The nanobody covers a mostly helical surface of Ldb1541, a UPF0342 protein from Lactobacillus, where hydrophobic side chains lie among glutamines, asparagines and a few charged residues. All structures and binding effects described here are computed, not measured.

Target sequence: MVNIYDTANQLANDLRETQQFLALKEAMDAVKADEGSLALFKELDAAQMEIMEAQQTGKELTEEQQDHFKSLNERVSQNTTLQSMLLAEQAVYTLLNDVQKNIGQPLSEAYEDLRKA

Starting nanobody: EVQVVESGGGLVQPGGSLRLSCAASGFLFSLGSYDMAWYRQAPGNQHERVAIIEISGDTEYRDSVKGRFTISRDNAKNTGYLQMNSLKSEDTAVYYCATSRYGRGRFLEKNTYWGQGTQVTVSS

Here is the predicted structure of the unmutated complex.
């Protein structure tokens, strides 16, 4: 009998060894090693949380917030260390999206069959 | 106010073409980290998804637009596009861009950011 949770643990361990994840870890280490890049990442992370909260509550961003985010976007675009991390992050999420599709395939097939009945 | 801005709508004759744009308005960094989709709503109808381009680059289309519409994106400009060819009166609707991204560190949780819409009218 298959234990899906053991398989999921193996998948998590395999993820740690992928080229995509290792590249992200290396890029994160480079960000940590540069005080300016780390501070900018923390600003970016906080700004993205503010945007998420505004969207979830239907609240408009203030003019001050919009100006701050515009300035932040410019500074992020100019920081090559942080840009490398963001690119590596994209590769990991692309990989994970592909994994999610594979895992969900049996459920999608079951519903497709039900809808055609 | 708006995280995502649509443009490019207008009045066009049947058989004509329009190209819609979906701009991340300065606080969505790297559209390539998102799925991007176009929805439309005609008066009296529910929203329907017209096309999606996933983070992987894979695309899907509603059957009624397949072969006529093409979704794409330019990650360097944080802009997505919907090229609409061979337009029909049935394509008349308000078109909305929606972008969805994973929360950082949150696999399987996506947050969706909607634009305000752009009107497309196909009429002779």
């Amino acid at each position: 009998m298959v234990n899906i949770y053991d398989t999921a643990n193996q998948l998590a361990n395999d993820l740690r060894e992928t080229q995509q994840f290792l590249a992200l870890k290396e890029a994160m280490d480079a960000v940590k090693a540069d005080e300016g890049s780390l501070a900018l990442f923390k600003e970016l992370d906080a700004a993205q949380m503010e945007i998420m909260e505004a969207q979830q509550t239907g609240k408009e961003l203030t003019e001050e917030q919009q100006d701050h985010f515009k300035s932040l976007n410019e500074r992020v675009s100019q920081n090559t260390t942080l840009q490398s991390m963001l690119l590596a992050e994209q590769a990991v999420y692309t990989l994970l999206n592909d994994v999610q599709k594979n895992i969900g395939q049996p459920l999608s097939e079951a519903y497709e069959d039900l809808r055609k009945a | 106010e708006v995280q995502v801005v649509e443009s490019g709508g207008g009045l066009v004759q049947p058989g004509g073409s329009l190209r819609l744009s979906c701009a991340a308005s300065g606080f969505l960094f790297s559209l390539g980290s998102y799925d991007m989709a176009w929805y439309r709503q005609a008066p009296g109808n529910q929203h329907e998804r017209v096309a999606i381009i996933e983070i992987s680059g894979d695309t899907e289309y509603r059957d009624s637009v397949k072969g006529r519409f093409t979704i794409s994106r330019d990650n360097a400009k944080n802009t997505g596009y919907l090229q609409m060819n061979s337009l029909k009166s049935e394509d008349t609707a308000v078109y909305y861009c929606a972008t969805s991204r994973y929360g950082r560190g949150r696999f399987l949780e996506k947050n969706t950011y909607w634009g305000q819409g752009t009107q497309v009218t196909v009429s002779s």

Numbering runs sequentially along each chain, without an antibody scheme. Each candidate is made from the best design so far, called the reference, and compared with it. Edits are always in the binder.

## Candidate 1: Arg106Met/Asn111Val

With Arg106Met/Asn111Val, both in CDR3, predicted affinity falls. In the starting design, Arg106 only brushes target Tyr93, and Asn111 lies at the edge of target Met52 and Gln56. Both become hydrophobic, but the candidate cannot be placed reliably on the target, so its contacts offer no explanation.

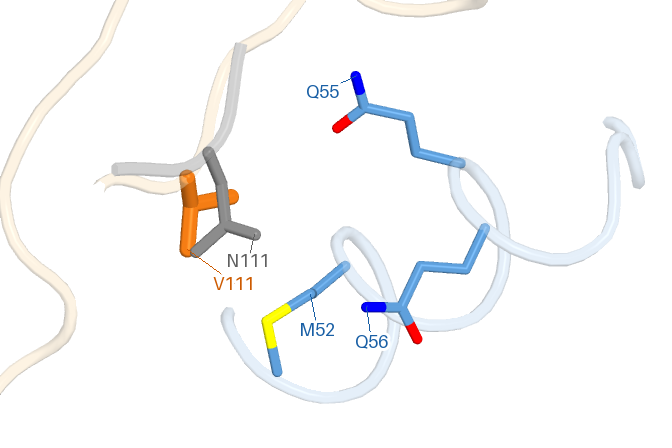
Asn111Val beside target Met52, Gln55 and Gln56, with the old side chain gray, the new one orange and target residues blue. Dashes in these pictures mark polar contacts in a single prediction; some don't hold up in repeat predictions, and the text doesn't count them.

## Candidate 2: Glu109Arg

Glu109Arg gives a poorer predicted binder. This CDR3 glutamate has no consistent partner on the target, and the binding position with arginine is uncertain. Reversing the charge might disturb the loop or its longer-range electrostatics, but no lost contact accounts for the result.

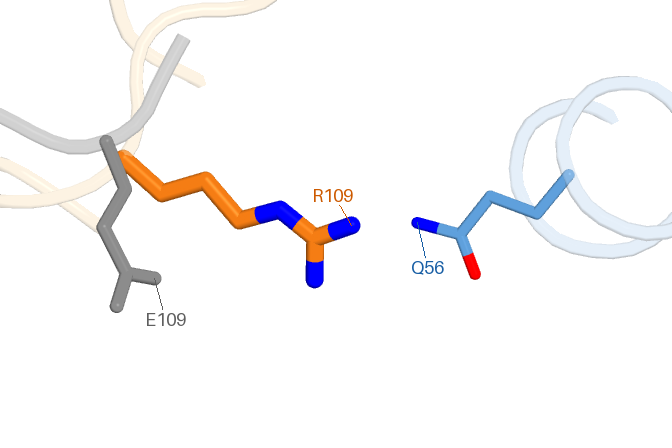
Glu109Arg shown with target Gln56.

## Candidate 3: Gly32Lys/Asn111Pro

Predicted affinity is lower with Gly32Lys/Asn111Pro. In the reference, the backbone of CDR1 Gly32 hydrogen-bonds to target Gln90. Lysine adds a long, charged side chain there, while proline restricts the CDR3 backbone near target Met52. Either could be disruptive, and no dependable model of the complex emerges to separate them.

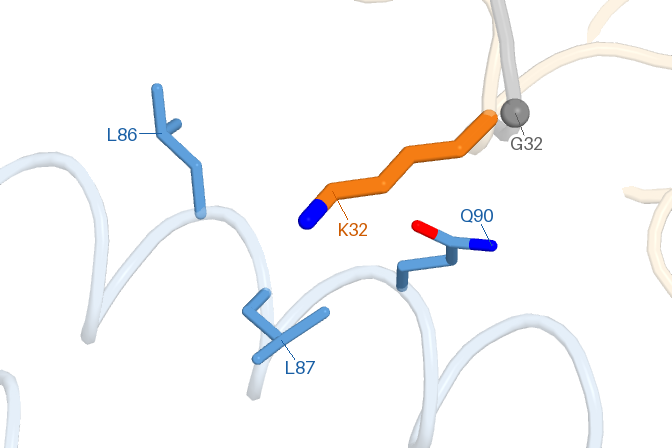
Gly32Lys, overlaid on the reference pose, with target Leu86, Leu87 and Gln90.

## Candidate 4: Glu54Asp

Glu54Asp, in CDR2, makes a better predicted binder. Aspartate keeps the glutamate's salt bridge to target Lys101 and adds a hydrogen bond to target Asn97. Nearby, binder Ser56 gains hydrogen bonds to target Asn97 and Asp98. The acid, shorter by one methylene, plausibly lets the loop settle against this polar stretch of helix.

In CDR3, Arg104 loses its salt bridge to target Asp45 but lies more closely against target Glu89, and Leu108 leaves target Gln100. This candidate becomes the reference.

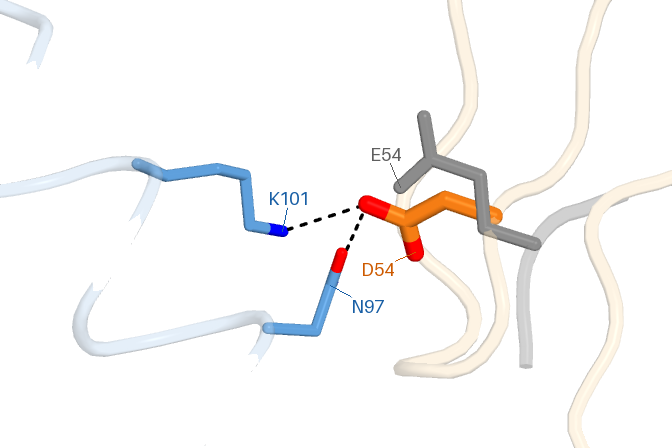
Glu54Asp with target Asn97 and Lys101.

## Candidate 5: Gly32Gln/Arg104Ser

With Gly32Gln/Arg104Ser, predicted affinity falls steeply. In the reference, CDR3 Arg104 rests against target Phe41 and Glu89, forms a salt bridge with that glutamate and hydrogen-bonds to target Gln48. Serine has neither the reach nor the charge to do the same. That is a likely cause, but CDR1 also trades a glycine for a larger residue, and the resulting binding position is unresolved.

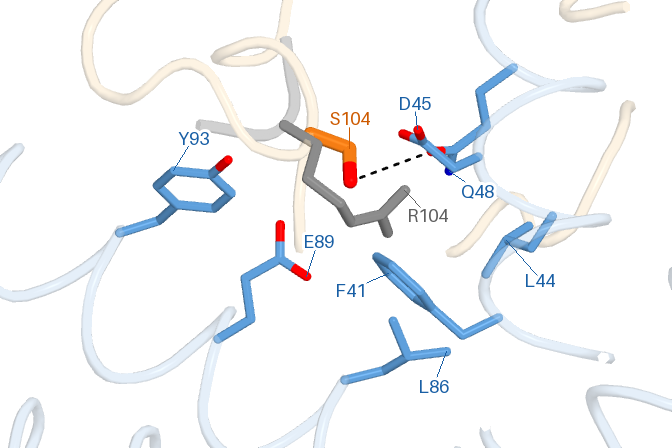
Arg104Ser among target Phe41, Leu44, Asp45, Gln48, Leu86, Glu89 and Tyr93.

## Candidate 6: Ser33Glu/Asn111Leu

Predicted affinity rises with Ser33Glu/Asn111Leu. In CDR1, Glu33 lies against target Gln90, which serine scarcely reaches. In CDR3, Leu111 replaces a glancing contact with target Met52 by a close fit against Ile51, Met52 and Gln55, a largely hydrophobic patch that should suit leucine.

Binder Glu109 also meets target Met52, and the Arg104 backbone gains a hydrogen bond to target Gln48, while Tyr113 leaves target Gln55. Neither edit is tested alone, so the credit belongs to the pair, and both enter the reference.

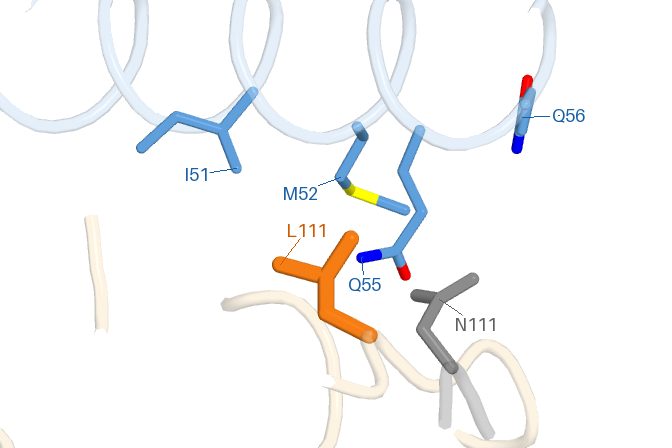
Asn111Leu with target Ile51, Met52, Gln55 and Gln56.

## Candidate 7: Gly26His/Phe107Ile

Gly26His/Phe107Ile is a poorer predicted binder. CDR3 Phe107 sits against target Tyr93, Leu96 and Gln100, whereas the smaller, branched isoleucine only grazes the first two. In CDR1, Gly26 is just within reach of target Asn73, and histidine finds no lasting partner. The backbone hydrogen bonds from binder Leu28 to target Asn73 and from binder Arg104 to target Gln48 also disappear. Losing the aromatic ring may matter, though either edit could contribute.

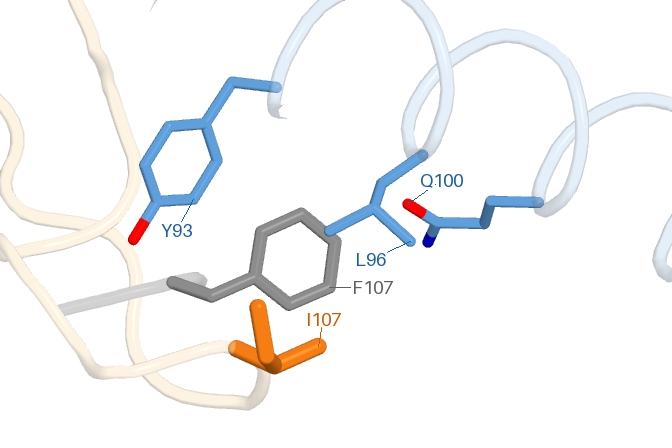
Phe107Ile with target Tyr93, Leu96 and Gln100.

## Candidate 8: Asp54Gln/Asp58Tyr

Predicted affinity is much lower with Asp54Gln/Asp58Tyr. Both CDR2 aspartates form salt bridges with target Lys101 in the reference, and Asp54 also hydrogen-bonds to target Asn97. Neutral replacements cannot keep those bridges, which probably outweighs any relief of repulsion between binder Asp58 and target Asp98. The candidate has no trustworthy placement against which to check this.

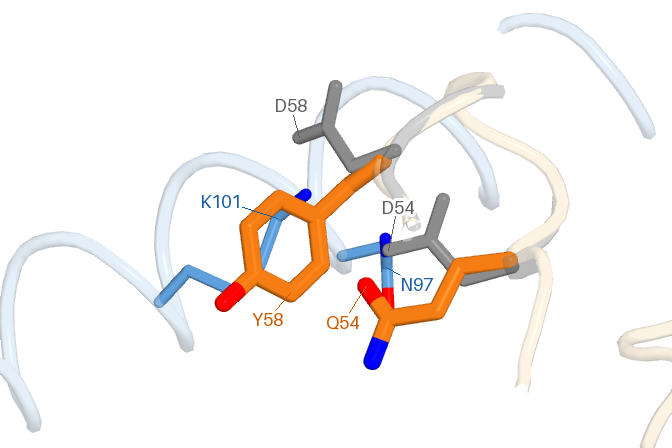
Asp54Gln/Asp58Tyr, overlaid on the reference pose, with target Asn97 and Lys101.

## Candidate 9: Gly103Val

With Gly103Val, predicted affinity is higher. This CDR3 position keeps its backbone hydrogen bond to target Tyr93, and the new side chain nestles against target Gln48 and Met52, apparently filling space that glycine leaves empty.

Binder Leu108 gains contact with target Leu96, while Arg106 and Glu109 give up target Met52 and Leu111 gives up target Ile51. Val103 is carried into the reference.

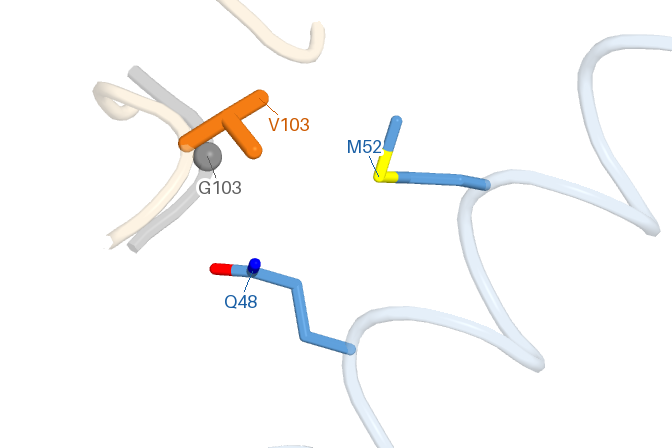
Gly103Val with target Gln48 and Met52.

## Candidate 10: Asp54Leu/Val103Leu

Asp54Leu/Val103Leu yields a far poorer predicted binder. Leu54 makes no stable contact, forfeiting the aspartate's bonds to target Asn97 and Lys101, although binder Glu60 now pairs with that lysine. Leu103 retains target Met52 and the backbone bond to target Tyr93 but loses target Gln48. Binder Leu28, Leu31 and Ile55 also separate from target Leu44, Leu86 and Thr94, respectively. A need for an acid at position 54 would fit candidate 8 too, though neither candidate isolates it.

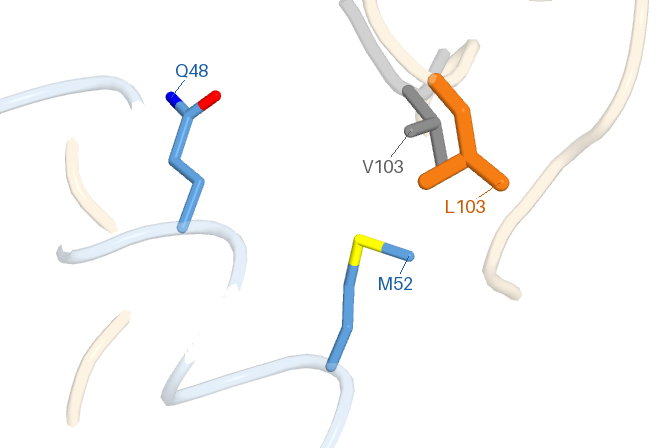
Val103Leu with target Gln48 and Met52.

## Candidate 11: Ser30Asn/Arg106Tyr

Predicted affinity falls sharply with Ser30Asn/Arg106Tyr. CDR1 Ser30 has no regular target partner, and asparagine only skims target Leu87. In CDR3, Tyr106 leans on target Met52 in place of the arginine's backbone bond to target Tyr93. The whole binder shifts: its Glu33 meets target Leu86 and Leu87, its Leu31 leaves Leu86, and its Asp54 loses target Asn97 and Lys101. That distant loss in CDR2 may explain much of the fall.

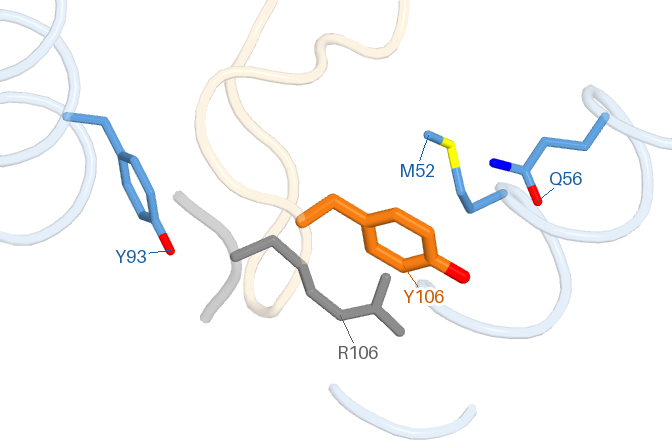
Arg106Tyr with target Met52, Gln56 and Tyr93.

## Candidate 12: Arg106Tyr

Arg106Tyr alone gives a lower predicted affinity. Here the backbone bond to target Tyr93 survives. The changes are in CDR1, which gains contacts with target Val76 and Gln90 while its Leu31 parts from target Leu86. This mixed exchange does not clearly explain the outcome.

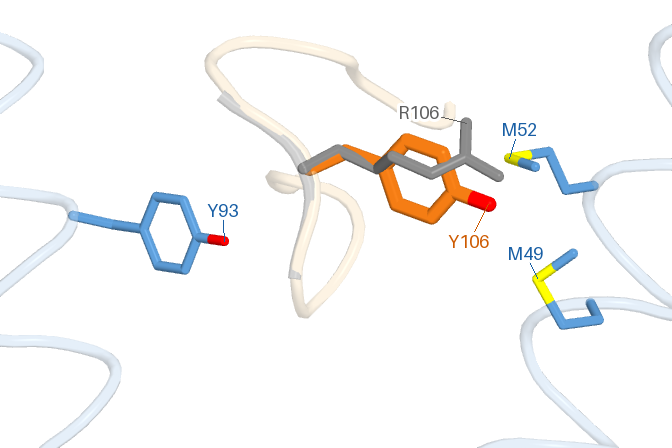
Arg106Tyr with target Met49, Met52 and Tyr93.

## Candidate 13: Ser30Asn/Tyr34Ser

Ser30Asn/Tyr34Ser makes a poorer predicted binder. Neither CDR1 position holds a persistent target contact before or after, so the effect is presumably indirect, perhaps through loop shape. Binder Leu31, Arg104 and Leu108 lose target Leu86, Phe41 and Leu96, respectively, while Arg104 picks up Leu86 and binder Glu33 settles against target Gln90.

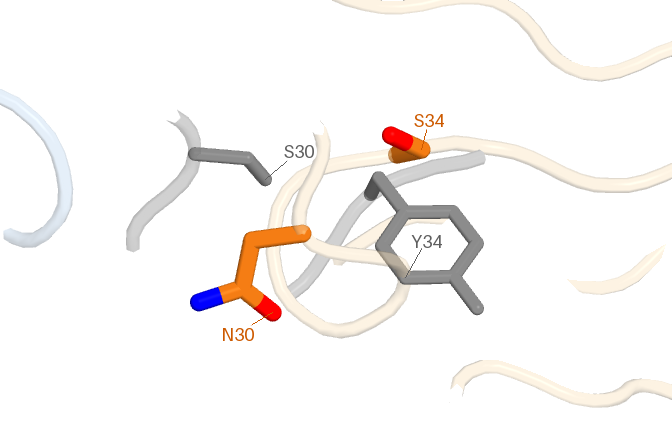
Ser30Asn/Tyr34Ser, with no target residue near enough to be drawn.

## Candidate 14: Glu33Gly/Arg106Tyr

With Glu33Gly/Arg106Tyr, predicted affinity is essentially unchanged. The backbone bond from Glu33 to target Gln90 fades to a faint contact with glycine. Tyr106 keeps the backbone bond to target Tyr93, and binder Leu111 regains target Ile51. Since Arg106Tyr alone is unfavorable, glycine seems to offset it, which suggests the Glu33 side chain is not essential. The reference stays as it is.

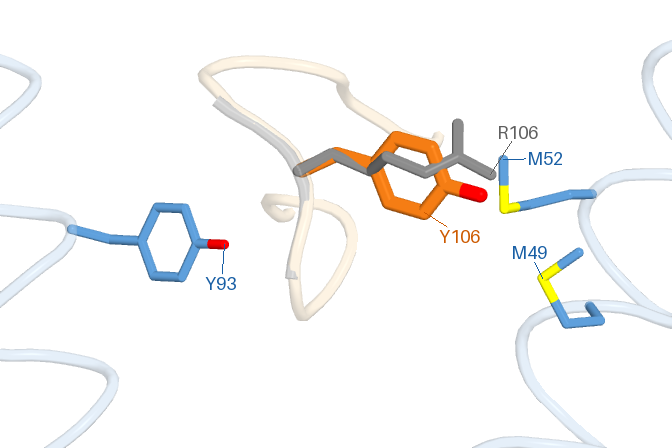
Arg106Tyr beside target Met49, Met52 and Tyr93.

## Candidate 15: Ser30Asn

For Ser30Asn alone, predicted affinity is far lower. Asparagine adds only a marginal contact with target Leu87. As in candidate 11, binder Leu31 loses target Leu86 and Asp54 loses target Asn97 and Lys101. Binder Glu33 now meets Leu86, and Ile55 meets target Gln90 and Ala91. This edit is therefore enough to rearrange the modelled interface, possibly by reshaping CDR1. Why the penalty is smaller alongside Tyr34Ser is unclear.

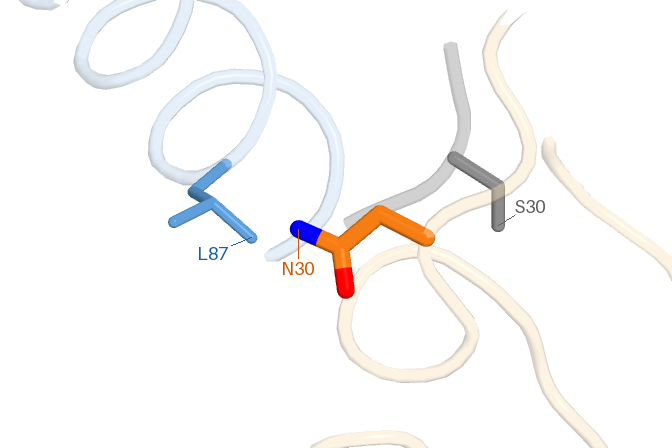
Ser30Asn with target Leu87.

## The resulting design

Candidate 9 is the best overall, carrying Ser33Glu/Glu54Asp/Gly103Val/Asn111Leu. Its predicted affinity is far higher than that of the starting nanobody, and its interface is modelled with moderate confidence.

Final nanobody: EVQVVESGGGLVQPGGSLRLSCAASGFLFSLGEYDMAWYRQAPGNQHERVAIIDISGDTEYRDSVKGRFTISRDNAKNTGYLQMNSLKSEDTAVYYCATSRYVRGRFLEKLTYWGQGTQVTVSS

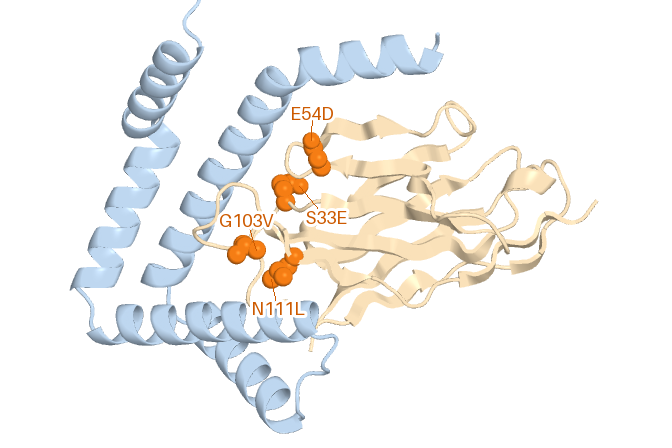
The whole final complex, with the target pale blue, the binder pale orange and the side chains that differ from the start as orange spheres.

## What this target wants

At the polar patch of target Asn97, Asp98 and Lys101, the predictions favor short acids and hydrogen-bonding groups in CDR2: aspartate over glutamate at position 54, supported by Ser56 and Asp58. Around target Gln48 and Met52, they favor aliphatic side chains in CDR3, with direct evidence for Val103 and evidence from a paired edit for Leu111.

Target Tyr93 is held by the backbone of binder positions 103, 105 and 106 and by the side chain of Tyr102. The long, positive Arg104 spans target Phe41, Leu44 and Glu89, while aromatic Phe107 and Leu108 cover target Leu96. In CDR1, Leu28 meets target Leu44 and Ile51, and Leu31 meets target Leu86 and Leu87.

The predictions argue against Ser30Asn, Glu109Arg and Arg106Tyr as single edits. Less directly, they discourage removing the CDR2 acids, shrinking Arg104 or Phe107, and enlarging Gly32. They also favor keeping a small serine at binder position 30, even though it makes no steady contact with the target.